Designing a minibinder against a HicB family antitoxin

A phenylalanine on a beta strand was the landmark of this site on the target, the HicB family antitoxin of a toxin-antitoxin system. The site also took in loops bearing glutamates and a helix whose surface ran from small hydrophobic side chains to charged ones.

The target sequence: MMDKRFDGFSVHLHQDDEGAWLAHFVERPEISAFGESPETALSELAIAWCAVKAVYEDRGIPVPVAPARKNYSGSFNVRVSKTLHRSLAMEAARQGVSLNALVAAKLAKAVRPF

The starting binder, 71 residues long: PRISARRLRNRALEILEEEIERRGVKSKDEAIEVAEEVLDKLMEEYEVDDPELAYARVMLALEAVVVPRFR

Co-folded model of the target and the binder:
């Protein structure tokens, strides 16, 4: 269940060596808070997140967006081995399709629908 | 000497508050500079697990106090 206070970020929670509870974003572990109980640590993390957003705005830097919440263009870059690149190119040529079309089809087949 | 990230944060916040008062800091930019100075000195004095992450956590916490205060 996603906690709406955290804008789609995943939260990790544990006790430190001194018995205090540490809550932090999994994706951005520097965004963190402490509490005397799990509930307090989460409440403090929500407060900290609001303040952190203000810091990013003050700096003129885009506020971090959880990976699950990003706006996706459908275009991205991947670096692969020369061997894999060659294999894909040869297969695309054999099929009479572009490299892009072949790769898109293979990724669609490998990734299960939501 | 070794220090936990939580104690480092608490100590840094305490010193920052004292220095803002003592110096009569009136601007956000000056307060951030003081925060950096405070944390740098503490990181030279103490050993902490995962120093890069600890620095990021504490500095962000210090900025989170300063930015709203000096708007």
């Amino acid at each position: 269940m996603m906690d709406k206070r955290f804008d789609g970020f995943s939260v990790h929670l544990h006790q430190d060596d001194e018995g205090a509870w540490l809550a932090h974003f999994v994706e951005r572990p520097e965004i963190s808070a402490f509490g005397e109980s799990p509930e307090t640590a989460l409440s403090e993390l929500a407060i900290a997140w609001c303040a952190v957003k203000a810091v990013y705005e003050d700096r003129g830097i885009p506020v971090p967006v959880a990976p699950a919440r990003k706006n996706y263009s459908g275009s991205f870059n991947v670096r692969v081995s020369k061997t894999l690149h060659r294999s894909l190119a040869m297969e695309a040529a054999r099929q009479g399709v572009s490299l892009n079309a072949l790769v898109a089809a293979k990724l669609a087949k490998a990734v299960r629908p939501f | 000497p070794r220090i936990s990230a939580r104690r480092l944060r608490n100590r840094a916040l305490e010193i920052l508050e004292e220095e803002i008062e003592r110096r009569g800091v009136k601007s956000k930019d000056e307060a951030i500079e003081v925060a950096e100075e405070v944390l740098d000195k503490l990181m030279e004095e103490y050993e902490v697990d995962d120093p890069e992450l600890a620095y990021a956590r504490v500095m962000l916490a210090l900025e989170a106090v300063v930015v709203p205060r000096f708007r």

Nothing here was measured in an experiment; the structures and outcomes are all computational predictions.

At the start, the binder's first helix and the loop before it lay against the target's Glu18 and that phenylalanine, Phe34. Its third helix stretched from the target loop at Pro29 to Ile31 across to the target helix at Ala51 to Arg59. From the second helix, binder Lys28 formed a salt bridge with target Asp58. Each trial applied script-chosen edits to the best binder so far, called the working design.

Trial 1 was L53M/R57V, in the third helix. Binder Leu53 had rested on target Pro29 and Glu30, while binder Arg57 had touched Glu30 and hydrogen-bonded to the backbone of Pro29. The variant ranked far lower than the starting design and could not be placed reliably on the target. Valine's side chain cannot donate a hydrogen bond, so losing that backbone link was a plausible cause.

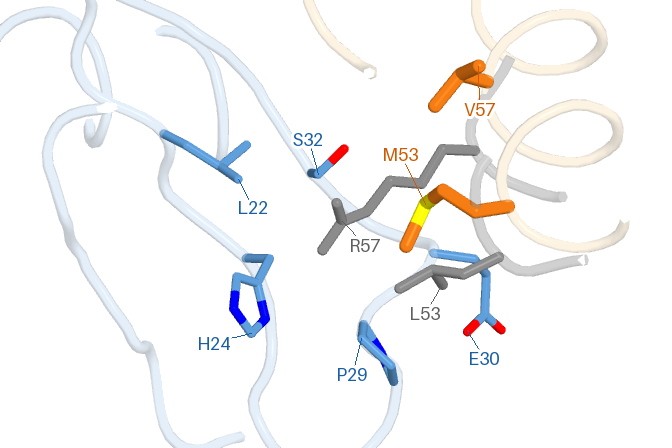
R57V and L53M laid onto the earlier pose, with old side chains in gray, new ones in orange and target residues, including Pro29 and Glu30, in blue. The close-ups each come from a single predicted structure, whose polar contacts are dashed; the discussion ignores those that don't recur across predictions.

Trial 2, R9A/L53F, changed binder Arg9, which lay against target Phe34 from the first helix, and binder Leu53 beside the target's Pro29 and Glu30. It too ranked far lower, with no dependable model of the complex. Alanine may have left Phe34 uncovered, or the new ring may have crowded the loop.

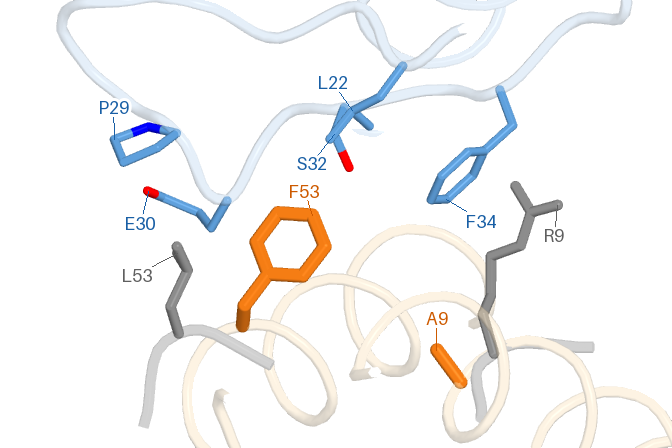
L53F and R9A overlaid on the earlier pose, near target Pro29, Glu30 and Phe34.

In trial 3 the edits were R7F/L60D. Binder Arg7, in the first helix, had formed a salt bridge with target Glu18, and binder Leu60, in the third, had nestled against target Glu30, Ile31 and Val52. The result ranked much lower, and its position on the target was uncertain. Either edit could have been costly: one removed a charge pair, and the other put an acid beside hydrophobic residues and a glutamate.

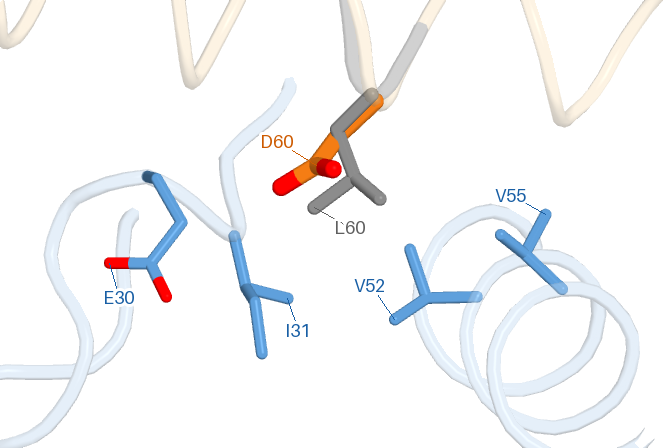
L60D overlaid on the earlier pose, among target Glu30, Ile31, Val52 and Val55.

Trial 4, A5Q/M43F, altered binder Ala5 in the first helix and Met43 in the second, neither in steady contact with the target. This variant ranked higher and became the working design. Its Gln5 only grazed target Phe34, its Phe43 made no lasting target contact, and its Arg6 lost touch with target Ala20. The contacts did not explain the gain.

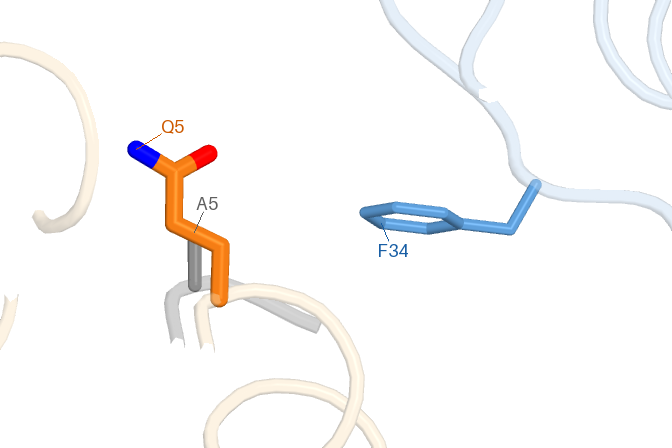
A5Q beside target Phe34.

Trial 5 combined S4L/R57K. Binder Ser4, in the opening loop, had hydrogen-bonded to target Glu18, and binder Arg57 had held the target's Pro29 backbone while touching Glu30 and Ser32. The pair ranked far lower and gave no trustworthy placement. Leucine lacks serine's hydroxyl and lysine is shorter than arginine, so both hydrogen bonds may have suffered.

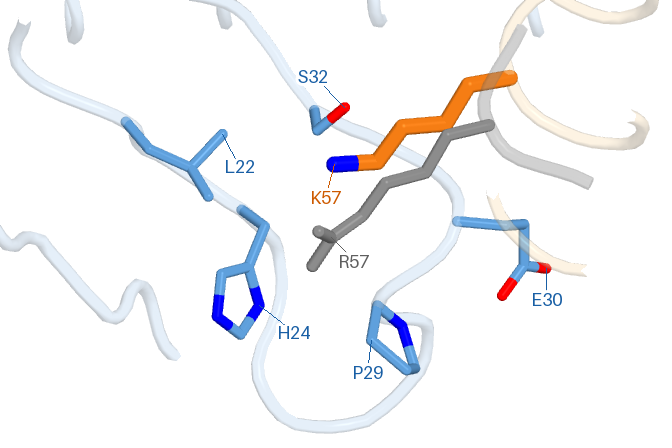
R57K overlaid on the earlier pose, near target Pro29, Glu30 and Ser32.

Trial 6 was L53M/V67A, toward opposite ends of the third helix. Binder Leu53 had touched target Pro29 and Glu30, and binder Val67 had touched target Val55 and Asp58. The ranking hardly moved, so the edits were not kept. Met53 matched the leucine's contacts, Ala67 retained Val55, and binder Lys28 stopped packing against Asp58. Methionine seemed an acceptable stand-in, which pointed to R57V as the likelier problem in trial 1.

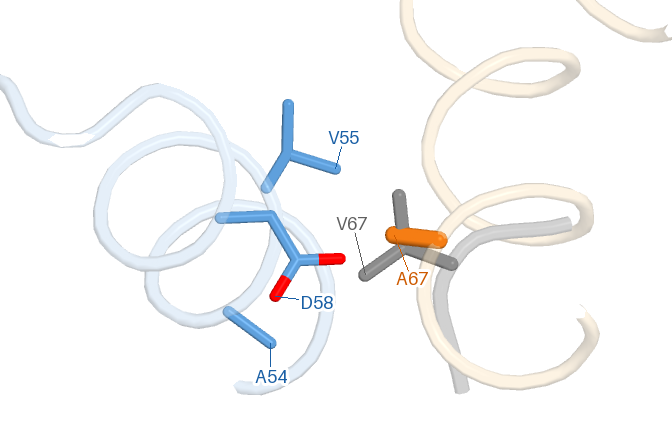
V67A opposite target Ala54, Val55 and Asp58.

In trial 7, S27N/E63L changed binder Ser27, a loop residue with no stable target contact, and Glu63, which leaned from the third helix onto target Val55 and paired with target Arg59. The variant ranked about level, and the working design stayed. Leu63 kept the Val55 contact without the salt bridge, while binder Ala64 lost contact with target Ala51. Perhaps the bridge added little, or hydrophobic packing made up for it.

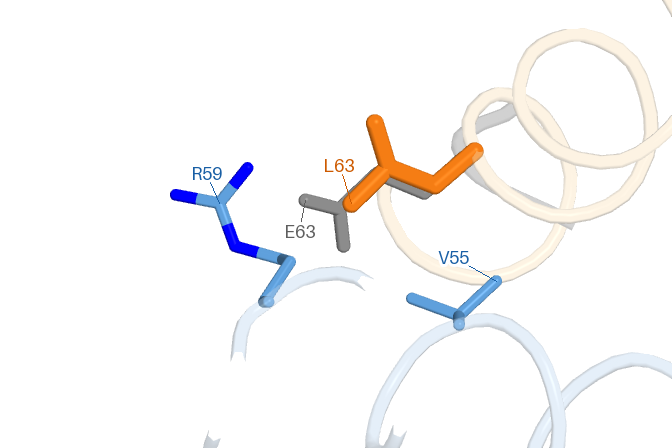
E63L beside target Val55 and Arg59.

Trial 8 made A56H/V67K in the third helix, where binder Ala56 had brushed target Glu30 and Val67 had sat against target Val55 and Asp58. It ranked far lower. His56 now pressed on Glu30 and Lys67 formed a salt bridge with Asp58, but the lysine lost Val55 and came near the target's positive Arg59. Repulsion and lost packing may have outweighed the new bridge, though the bulkier histidine could also have hurt.

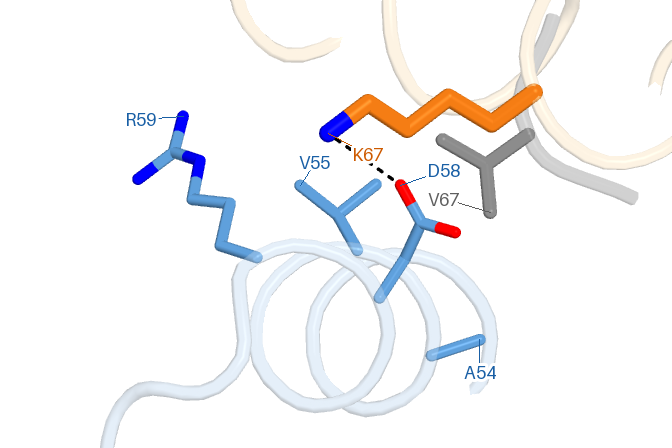
V67K with target Ala54, Val55, Asp58 and Arg59.

Trial 9, R6N/L60Y, replaced binder Arg6, which paired with target Glu18 and lay on Phe34 from the first helix, and binder Leu60, which met target Glu30, Ile31 and Val52. This design ranked far lower, and no clear binding arrangement emerged. Asparagine lacks arginine's charge and reach, and tyrosine may have been too large for the leucine's space.

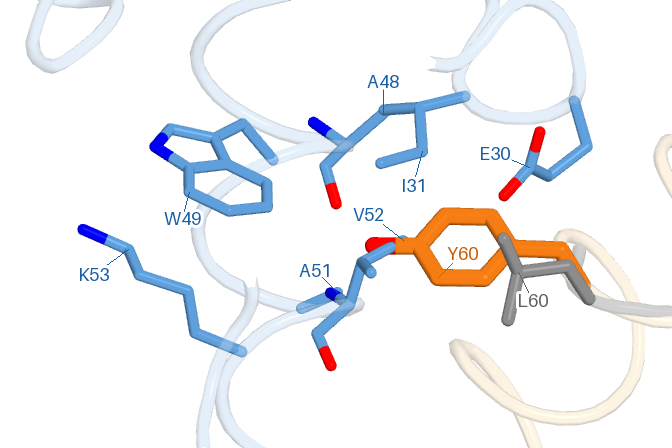
L60Y overlaid on the earlier pose, near target Glu30, Ile31 and Val52.

Trial 10 was S4R/R9E. The binder's Ser4 had hydrogen-bonded to target Glu18, and its Arg9 had covered part of target Phe34. The edits left the design ranked much lower, with its placement unresolved. A long arginine may have been unable to copy serine's close hydrogen bond, and glutamate probably suited an aromatic face less well than arginine did.

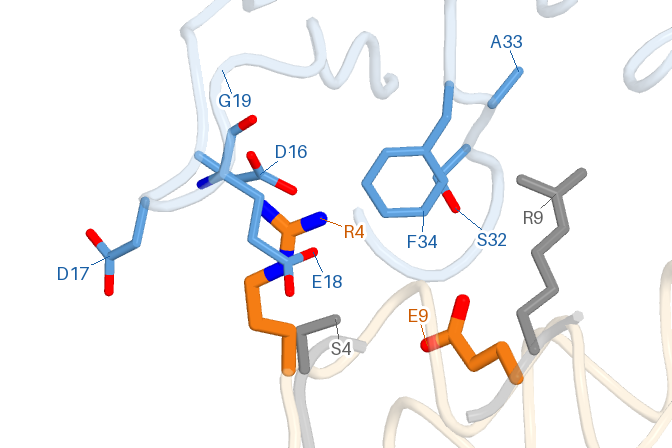
R9E and S4R overlaid on the earlier pose, near target Asp16, Glu18 and Phe34.

Trial 11, L60A/A64G, changed neighbors on the third helix: binder Leu60, against target Glu30, Ile31 and Val52, and binder Ala64, against target Ala51. It ranked far lower and produced no convincing complex. Both edits removed hydrophobic surface from the middle of the interface, and glycine may also have loosened the helix.

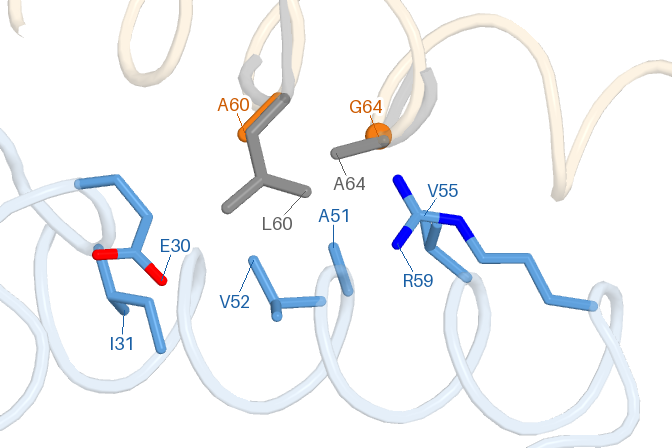
L60A and A64G overlaid on the earlier pose, facing target Ile31, Ala51, Val52 and Val55.

In trial 12 the edits were R7E/D40E. Binder Arg7 had formed a salt bridge with target Glu18, while binder Asp40, in the second helix, had no regular target partner. The variant ranked lower. Glu7 put a negative charge close to Glu18, Glu40 remained without a partner, and binder Arg6 regained target Ala20. Turning attraction into repulsion was the likeliest explanation.

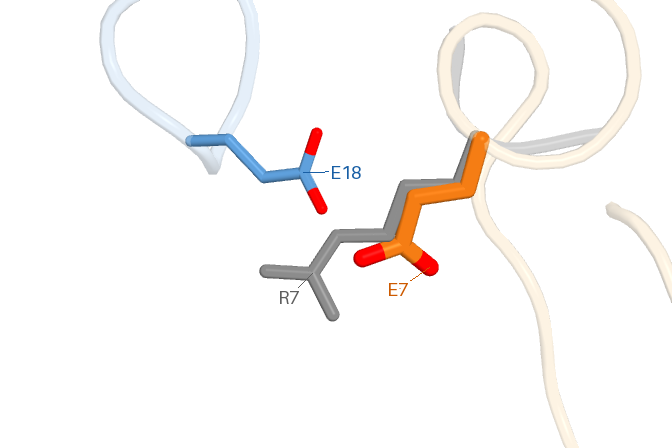
R7E next to target Glu18.

Trial 13 was Q5L/P68A. Binder Gln5 had only skimmed target Phe34, and binder Pro68, late in the third helix, had made no steady target contact. The variant ranked higher, and both edits passed into the working design. Leu5 settled against target Leu22 and Phe34, while Ala68 gained no contact. Leucine probably suited this hydrophobic strand surface, but replacing a proline could also have steadied the helix, and the trial did not separate the two effects.

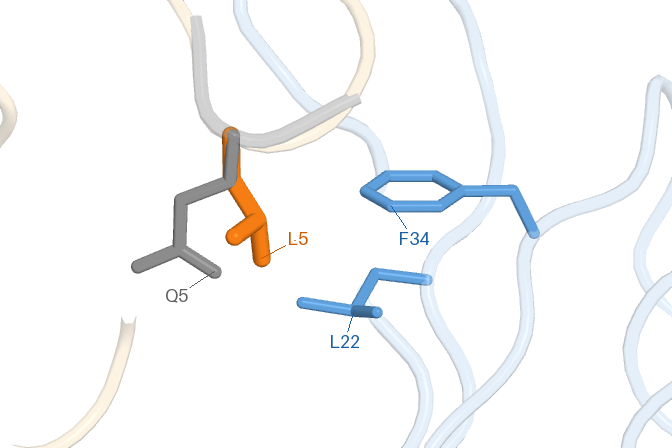
Q5L with target Leu22 and Phe34.

Trial 14, R7D/V67A, changed binder Arg7, the partner of target Glu18, and binder Val67, which now touched target Ala54, Val55 and Asp58. Against the new working design it ranked far lower. Asp7 sat near the like charge of Glu18, and Ala67 scarcely reached Val55 and Asp58. Since V67A had seemed tolerable in trial 6, repulsion was the stronger suspect, though thinner packing may have added to it.

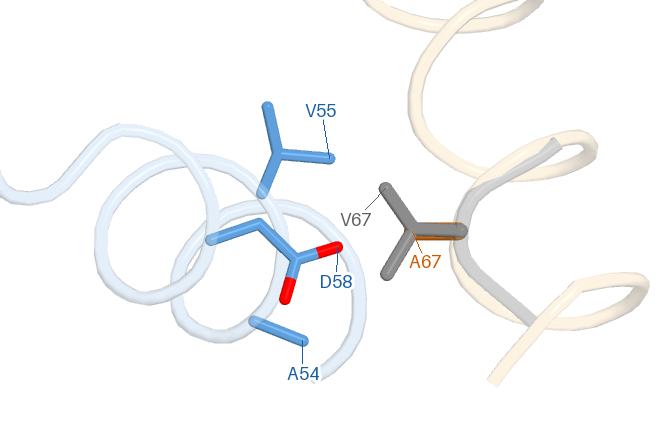
V67A facing target Ala54, Val55 and Asp58.

Trial 15 combined L60Y/V67I. Binder Leu60 had lain against target Glu30, Ile31 and Val52, and binder Val67 against target Ala54, Val55 and Asp58. A much lower ranking followed. Tyr60 kept Glu30 and Val52 and reached target Tyr56, hydrogen-bonding to it, but lost Ile31; Ile67 lost Asp58. The new hydrogen bond apparently could not offset a poorer fit of one or both larger side chains.

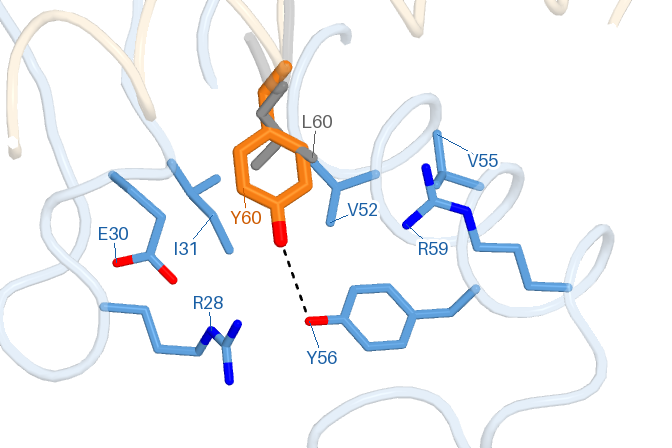
L60Y among target Glu30, Ile31, Val52 and Tyr56.

Trial 16 was R6W/R57K. Binder Arg6 had engaged target Glu18 and Phe34, and binder Arg57 had lain along target Pro29, Glu30 and Ser32, bonded to the Pro29 backbone. The variant ranked far lower and had no reliable position on the target. Tryptophan could not preserve the salt bridge, and lysine may again have been an inadequate substitute.

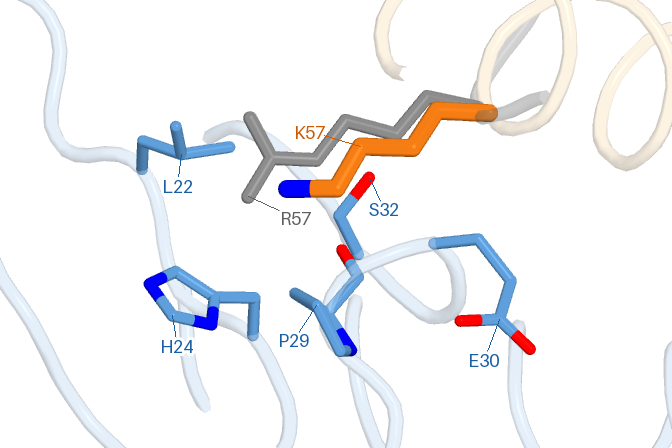
R57K overlaid on the earlier pose, with target His24, Pro29, Glu30 and Ser32.

Trial 17, R7K/R57Y, changed binder Arg7, paired with target Glu18, and binder Arg57, bonded to the target's Pro29 backbone. It ranked far lower. Lys7 preserved the salt bridge. Tyr57 touched target Glu30, Ser32 and Phe34 but made no bond to Pro29, and nearby the binder's Ala56 settled onto Glu30 while its Leu60 lost target Ile31. The missing hydrogen bond and shifted packing made R57Y the more probable cause.

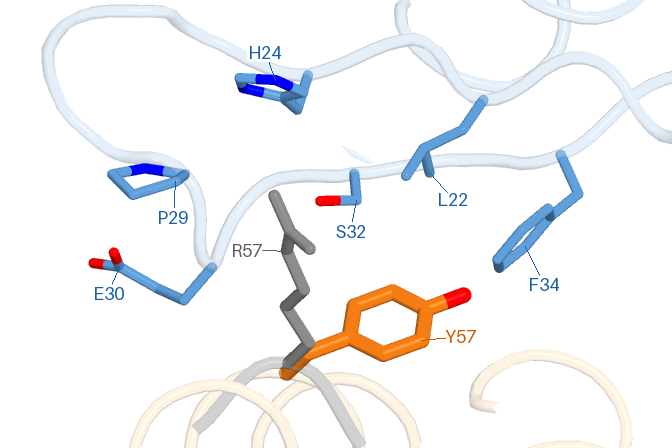
R57Y near target Pro29, Glu30, Ser32 and Phe34.

The best design overall came from trial 13. It carried A5L/M43F/P68A relative to the start, ranked far higher than the starting design, and had a confidently predicted interface.

Its sequence: PRISLRRLRNRALEILEEEIERRGVKSKDEAIEVAEEVLDKLFEEYEVDDPELAYARVMLALEAVVVARFR

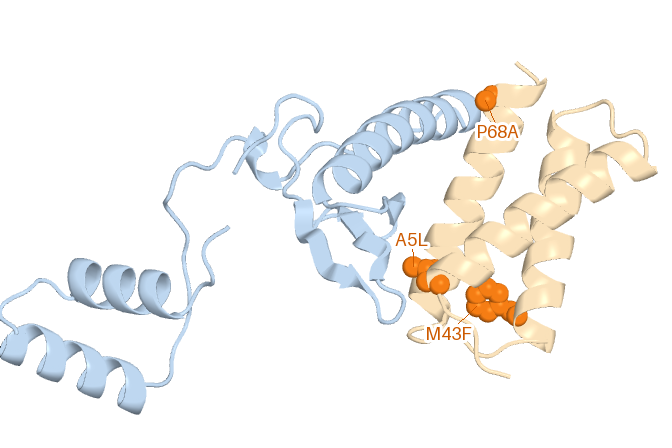
The final complex, with the target in pale blue, the binder in pale orange and the side chains changed by A5L/M43F/P68A as orange spheres.

Because edits always came in pairs, the lessons for single positions remained inferences. At the binder's front end, the predictions favored a hydrophobic Leu5 against target Leu22 and Phe34, with binder Arg6 and Arg9 also on that ring. Around target Glu18 they favored a hydrogen bond from binder Ser4 and positive charges at positions 6 and 7. Along the third helix, they favored Arg57 reaching the target's Pro29 backbone, a medium-sized aliphatic Leu60 against target Ile31 and Val52, and compact nonpolar residues at 64 and 67 facing the target helix. Binder Phe43 and Ala68 accompanied the gains without steady target contact, while methionine at 53 and leucine at 63 appeared tolerable. The predictions went against designs with an acid at binder position 7, a lysine at 67, or any of the replacements tried for Arg57 and Leu60.